# Designing a nanobody against a DUF2249 domain-containing protein

The target, a DUF2249 domain-containing protein from Betaproteobacteria: MNATTIDRIVVPTVPREQRHATIFARFDALAVGGAFEILNDHDPMPLYFQFDQLRAGQFTWDYLQRGPEEFLVRIGRTRAGAAAGAVENCGDDSTSGCACSGT

The starting nanobody, numbered sequentially like the target: QVQLQQSGGGLVQAGGSLRLSCAASGRTLDSYFMGWFRQAPGKEREFVGGISWGGGSPTYADSVRGRFTISRDDAKATVYLQMNSLKPEDTAVYYCATVRTSSSGTVTAGNLIWGQGTQVTVSS

All structures and binding effects here come from computation, not from measurement.

## Round 1: G55D

Variant G55D matches the starting design in predicted affinity. Binder G55, in CDR2, has no steady target contact, whereas aspartate rests against target P68 and F71. Other contacts are traded: binder Y32 reaches target Y63, for example, while binder W114 leaves target F49. The changes seem to cancel, and the starting design remains the current lead.

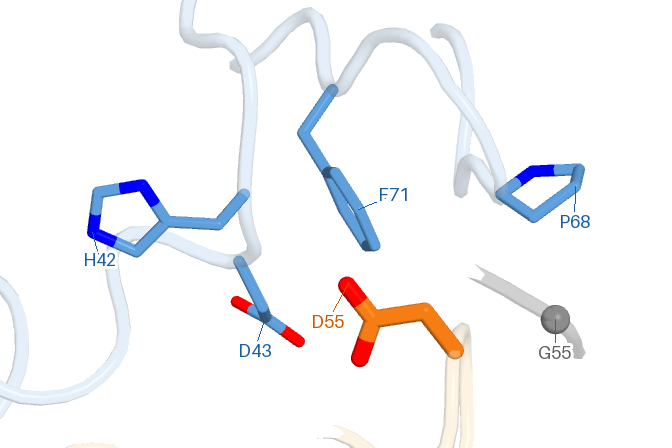
G55D near target H42, D43, P68 and F71, with the old side chain gray, the new one orange and target residues blue. Only one of the repeated predictions is pictured each time, with dashes for its possible hydrogen bonds; the discussion ignores those that don't recur across predictions.

## Round 2: S31K+G105R

S31K+G105R is predicted to make a poorer binder than the current lead. In CDR1, serine grazes target R66, but lysine finds no steady partner. In CDR3, R105 keeps glycine's backbone hydrogen bond with target Y63 and adds another. However, the pose shifts, bringing binder R65 near target R16. Repulsion may contribute, though neither mutation can be blamed individually.

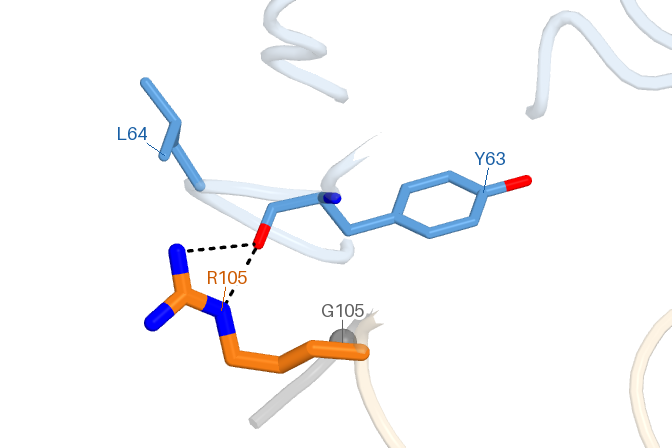
G105R beside target Y63 and L64.

## Round 3: G105A

Once G105A is introduced, the predicted interaction weakens. Binder G105 pairs backbone to backbone with Y63 on a target strand, and with alanine no reliable pose emerges. Since the arginine variant also falls short, this position may need glycine's small size or backbone freedom.

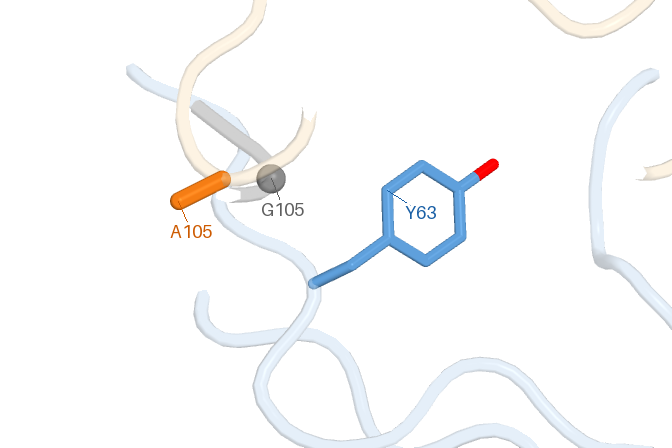
G105A beside target Y63.

## Round 4: T98V

Variant T98V leaves predicted affinity about level and is not kept. Neither side chain at this CDR3 position steadily touches the target. Binder L112 loses contact with target D52, at no evident cost.

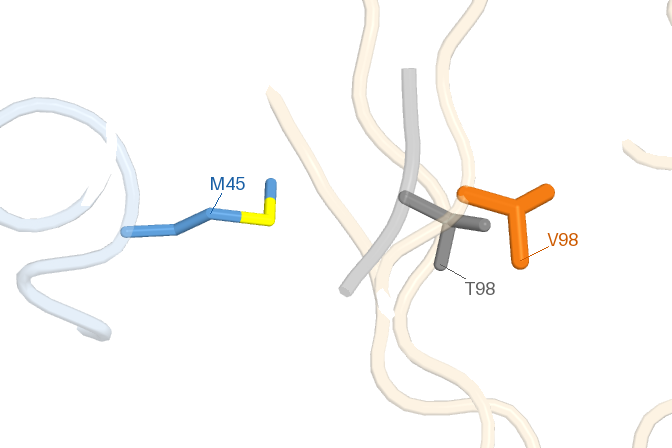
T98V near target M45.

## Round 5: T106D

With T106D, the nanobody is predicted to bind less well than the current lead. Binder T106, in CDR3, lies against target D62 and hydrogen bonds to it. The aspartate variant yields no trustworthy pose, plausibly because an acid now faces another acid.

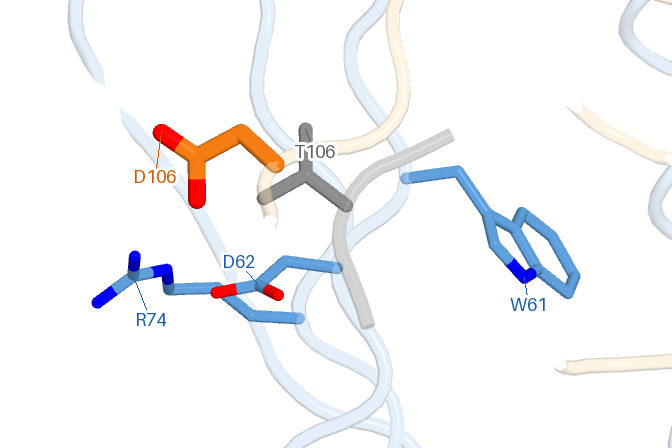
T106D with target W61, D62 and R74.

## Round 6: S31Y+T106D

Introducing S31Y+T106D weakens the modelled interaction. Binder Y31 makes no steady contact, and D106 sits near the like charge of target D62. The pose shifts, and binder G105 loses its backbone bond with target Y63. This fits the repulsion proposed in round 5, although S31Y may also contribute.

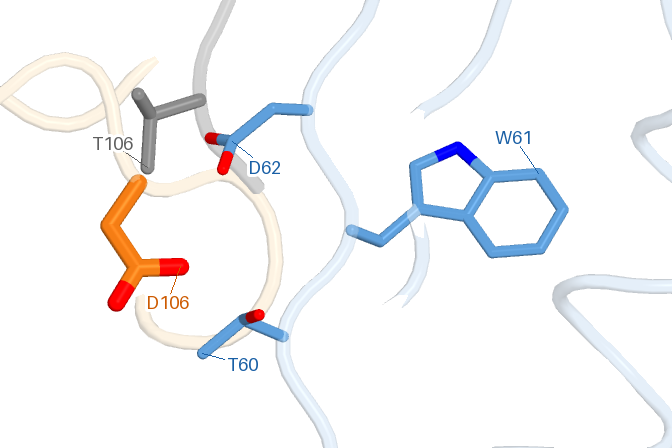
T106D with target T60, W61 and D62.

## Round 7: S52R+L112P

Variant S52R+L112P gains predicted affinity and becomes the current lead. In CDR2, serine only brushes target D43, while the longer, positive arginine forms a salt bridge with it. In CDR3, proline covers the same helical target residues as leucine: Y48, F49 and D52. Charge pairing and a stiffer loop could both help, but this round cannot separate them.

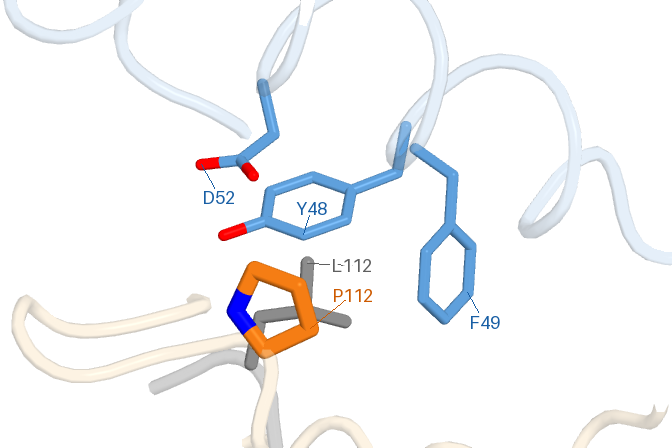
L112P against target Y48, F49 and D52.

## Round 8: S31T

S31T is expected to make a better binder and joins the current lead. Binder S31 just reaches target R66, and threonine has no steady target contact, so the contacts do not explain the gain.

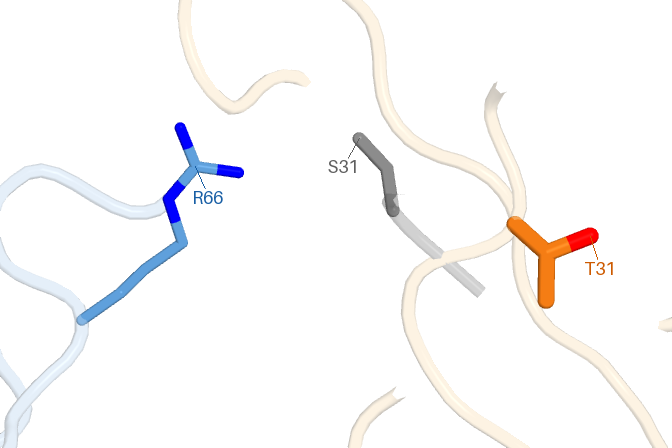
S31T near target R66.

## Round 9: P112L

Once P112L restores the original leucine, the predicted interaction weakens sharply. Leucine still touches target Y48 and F49 but misses D52, and binder N111 loses its backbone hydrogen bond to target Y48. This reversal isolates proline's value in the current lead, so P112 stays. Its ring restricts the backbone and may hold the neighboring N111 in bonding position.

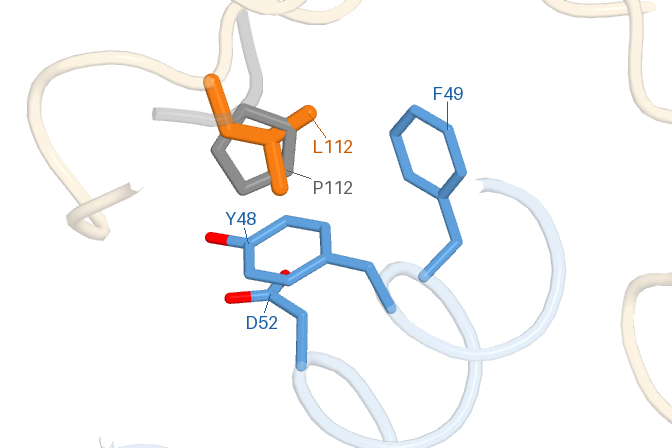
P112L against target Y48, F49 and D52, with the old binder overlaid on the new pose.

## Round 10: V99I

Variant V99I suffers a large loss of predicted affinity. Binder V99, in CDR3, nestles among target M45, Y48 and F49, and isoleucine gives no dependable pose. Both side chains are hydrophobic and branched, which suggests that the site lacks room for one more carbon.

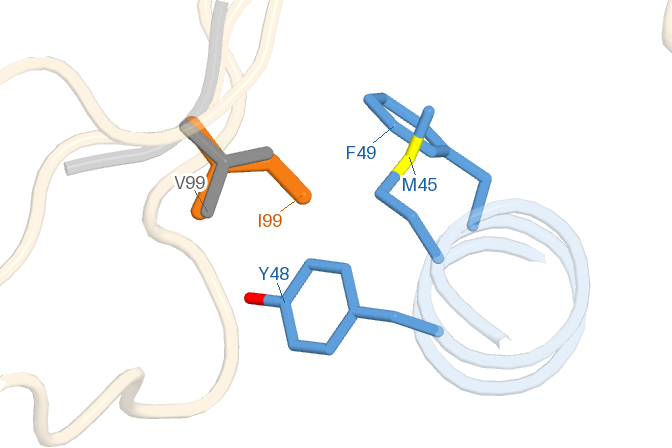
V99I among target M45, Y48 and F49.

## Round 11: F33Y

With F33Y, the nanobody is predicted to bind better, and the current lead takes up the mutation. Both rings at this CDR1 position press against target M45 and F49. Tyrosine preserves the aromatic fit to this hydrophobic patch, but no new contact accounts for its advantage.

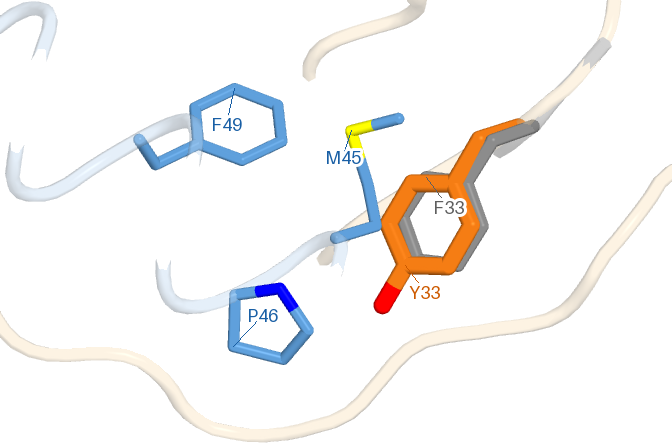
F33Y beside target M45, P46 and F49.

## Round 12: A109P

After A109P, the modelled interaction is essentially unaltered, and the current lead stands. Neither residue at this CDR3 position has a steady target partner. Binder R52, whose salt bridge with target D43 comes and goes between models, forms it here without a clear benefit.

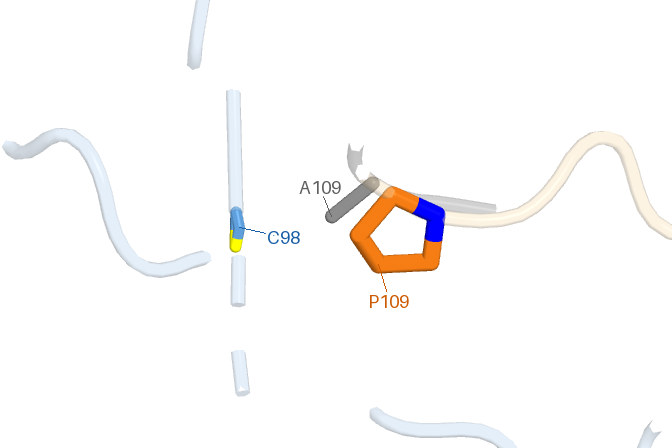
A109P near target C98, with the old binder overlaid on the new pose.

## Round 13: A109P+P112D

Variant A109P+P112D loses predicted affinity. Binder P109 now touches target F59. Binder D112 contacts and hydrogen bonds to target Y48, but gives up proline's packing on F49 and places a negative charge near target D52. The backbone bond from binder N111 to target Y48 also disappears.

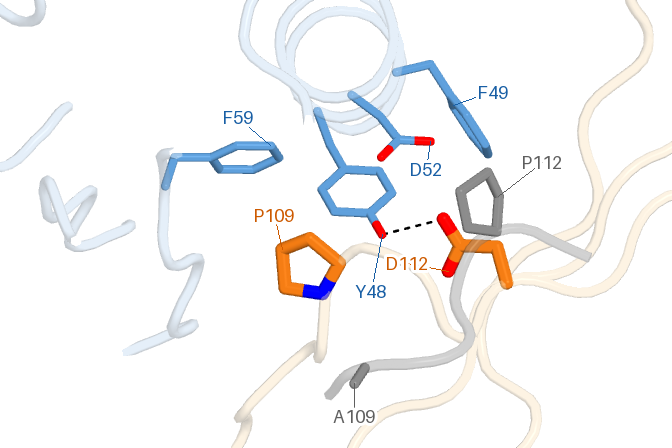
A109P+P112D with target Y48, F49, D52 and F59.

## Round 14: P112D

P112D alone is predicted to make a far poorer binder than the current lead. Aspartate again bonds to target Y48, leaves F49 and sits near the acidic D52, while binder N111 loses its bond. One new hydrogen bond apparently cannot repay these costs. The milder loss in round 13 suggests that A109P partly compensates.

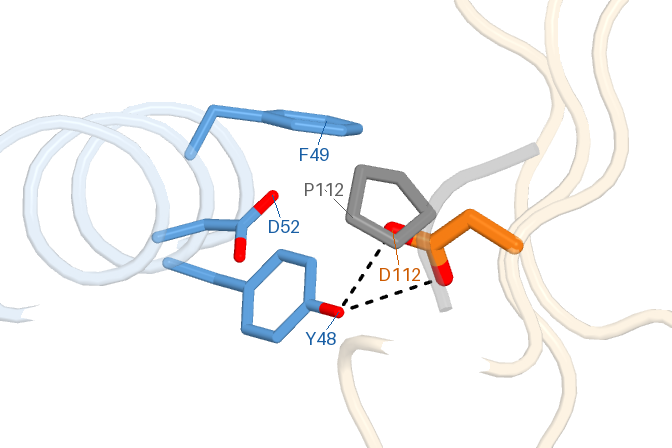
P112D against target Y48, F49 and D52.

## Round 15: T101I+T106S

With T101I+T106S introduced, the predicted interaction holds steady, and neither mutation is kept. In CDR3, I101 replaces threonine's hydrogen bond to target R66 with packing. Binder S106 packs less than threonine but retains the hydrogen bond to target D62, so the hydroxyl may be what matters there.

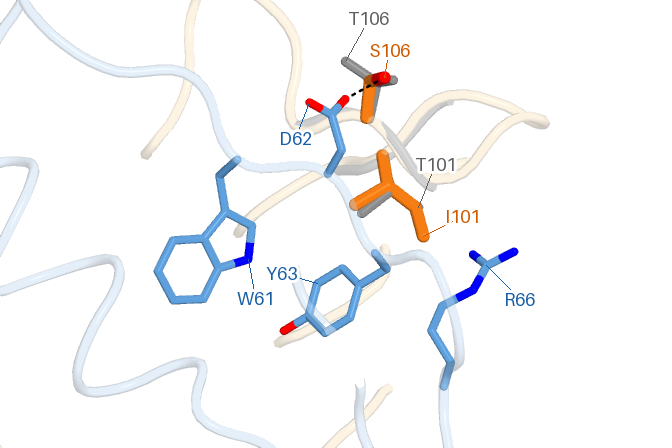
T101I+T106S with target W61, D62, Y63 and R66.

## Round 16: G54D+T106S

Variant G54D+T106S ties with the current lead in predicted affinity and is set aside. Binder position 54, in CDR2, makes no steady target contact as either glycine or aspartate. S106 again bonds to target D62, supporting the idea that either small hydroxyl side chain serves.

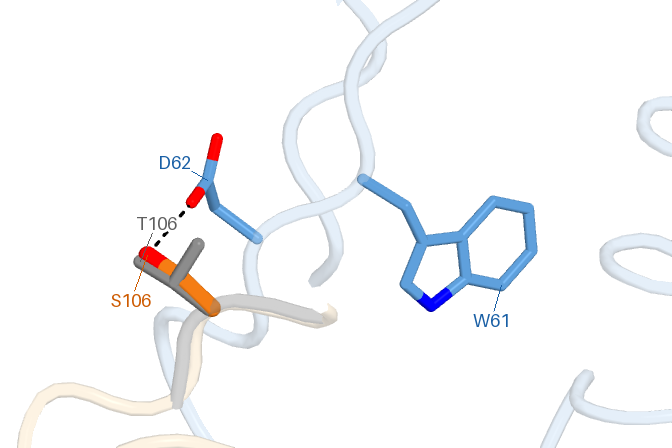
T106S beside target W61 and D62.

## Round 17: T108D

With T108D, the nanobody is expected to bind far less well. In the current lead, this CDR3 threonine has no steady target contact, and aspartate only skims target Y48. Yet binder N111 loses its backbone bond to Y48, and binder V107 gains contact with target Y63. The mutation may therefore act indirectly, by reshaping the loop.

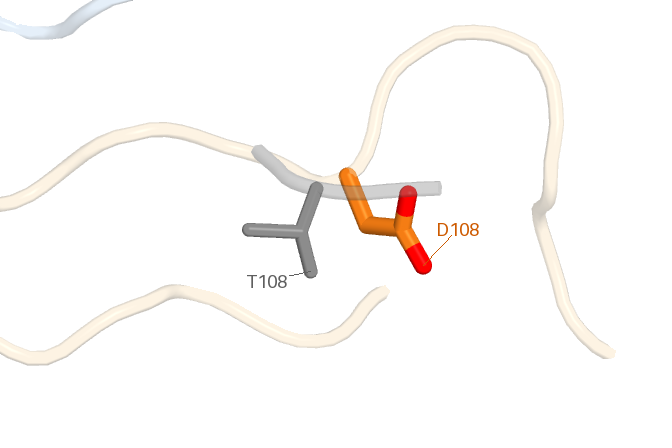
T108D, with no target residue close enough to draw.

## Round 18: S104E

Once S104E is introduced, the predicted interaction stays much the same, so the current lead is retained. Serine at this CDR3 position grazes target Y63, and glutamate grazes Y63 and R66 without forming a salt bridge. The bridge between binder R52 and target D43 reappears, again with no clear gain.

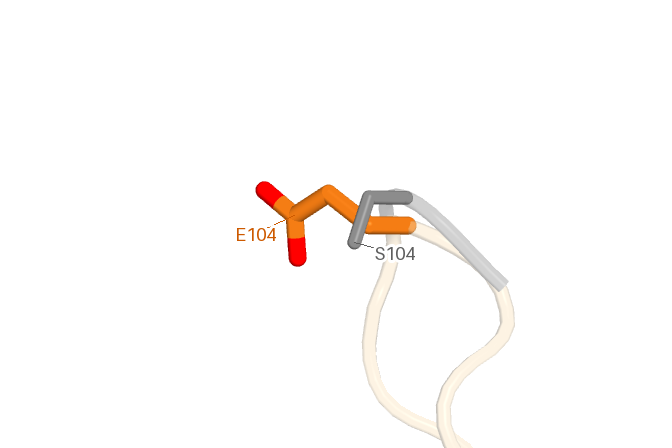
S104E, with no target residue close enough to draw.

## The final design

The best design carries S31T+F33Y+S52R+L112P. It has a confidently modelled interface and is predicted to bind far better than the starting nanobody.

Its sequence: QVQLQQSGGGLVQAGGSLRLSCAASGRTLDTYYMGWFRQAPGKEREFVGGIRWGGGSPTYADSVRGRFTISRDDAKATVYLQMNSLKPEDTAVYYCATVRTSSSGTVTAGNPIWGQGTQVTVSS

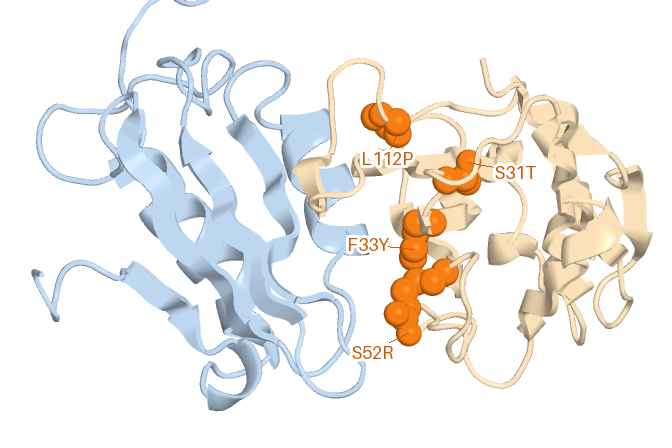
The final complex, with the target pale blue, the binder pale orange and side chains that differ from the start as orange spheres.

## What this target wants from a binder

The predictions favor closely fitted hydrophobic cover for the target's helical patch of M45, P46, Y48 and F49. Binder Y33, V99 and P112 provide it, along with A97 and the framework aromatics F37, F47 and W114. Tyrosine is preferred to phenylalanine at 33, valine to isoleucine at 99, and proline to leucine or aspartate at 112.

Along the target's W61 to Y63 strand, the models favor backbone pairing through binder G105 and V107, with glycine at 105 and a small hydroxyl side chain at 106. Binder Y32 and R52 meet target D43, although arginine's benefit is never isolated. Threonine is favored at binder position 31 for reasons the contacts leave open.

The predictions argue against added bulk at binder positions 99 and 105, and against aspartate at 106 or 112, where it faces target D62 or D52. They also disfavor aspartate at 108. Like both replacements of P112, it removes the backbone bond from binder N111 to target Y48, so a loop shape that preserves this bond appears worth protecting.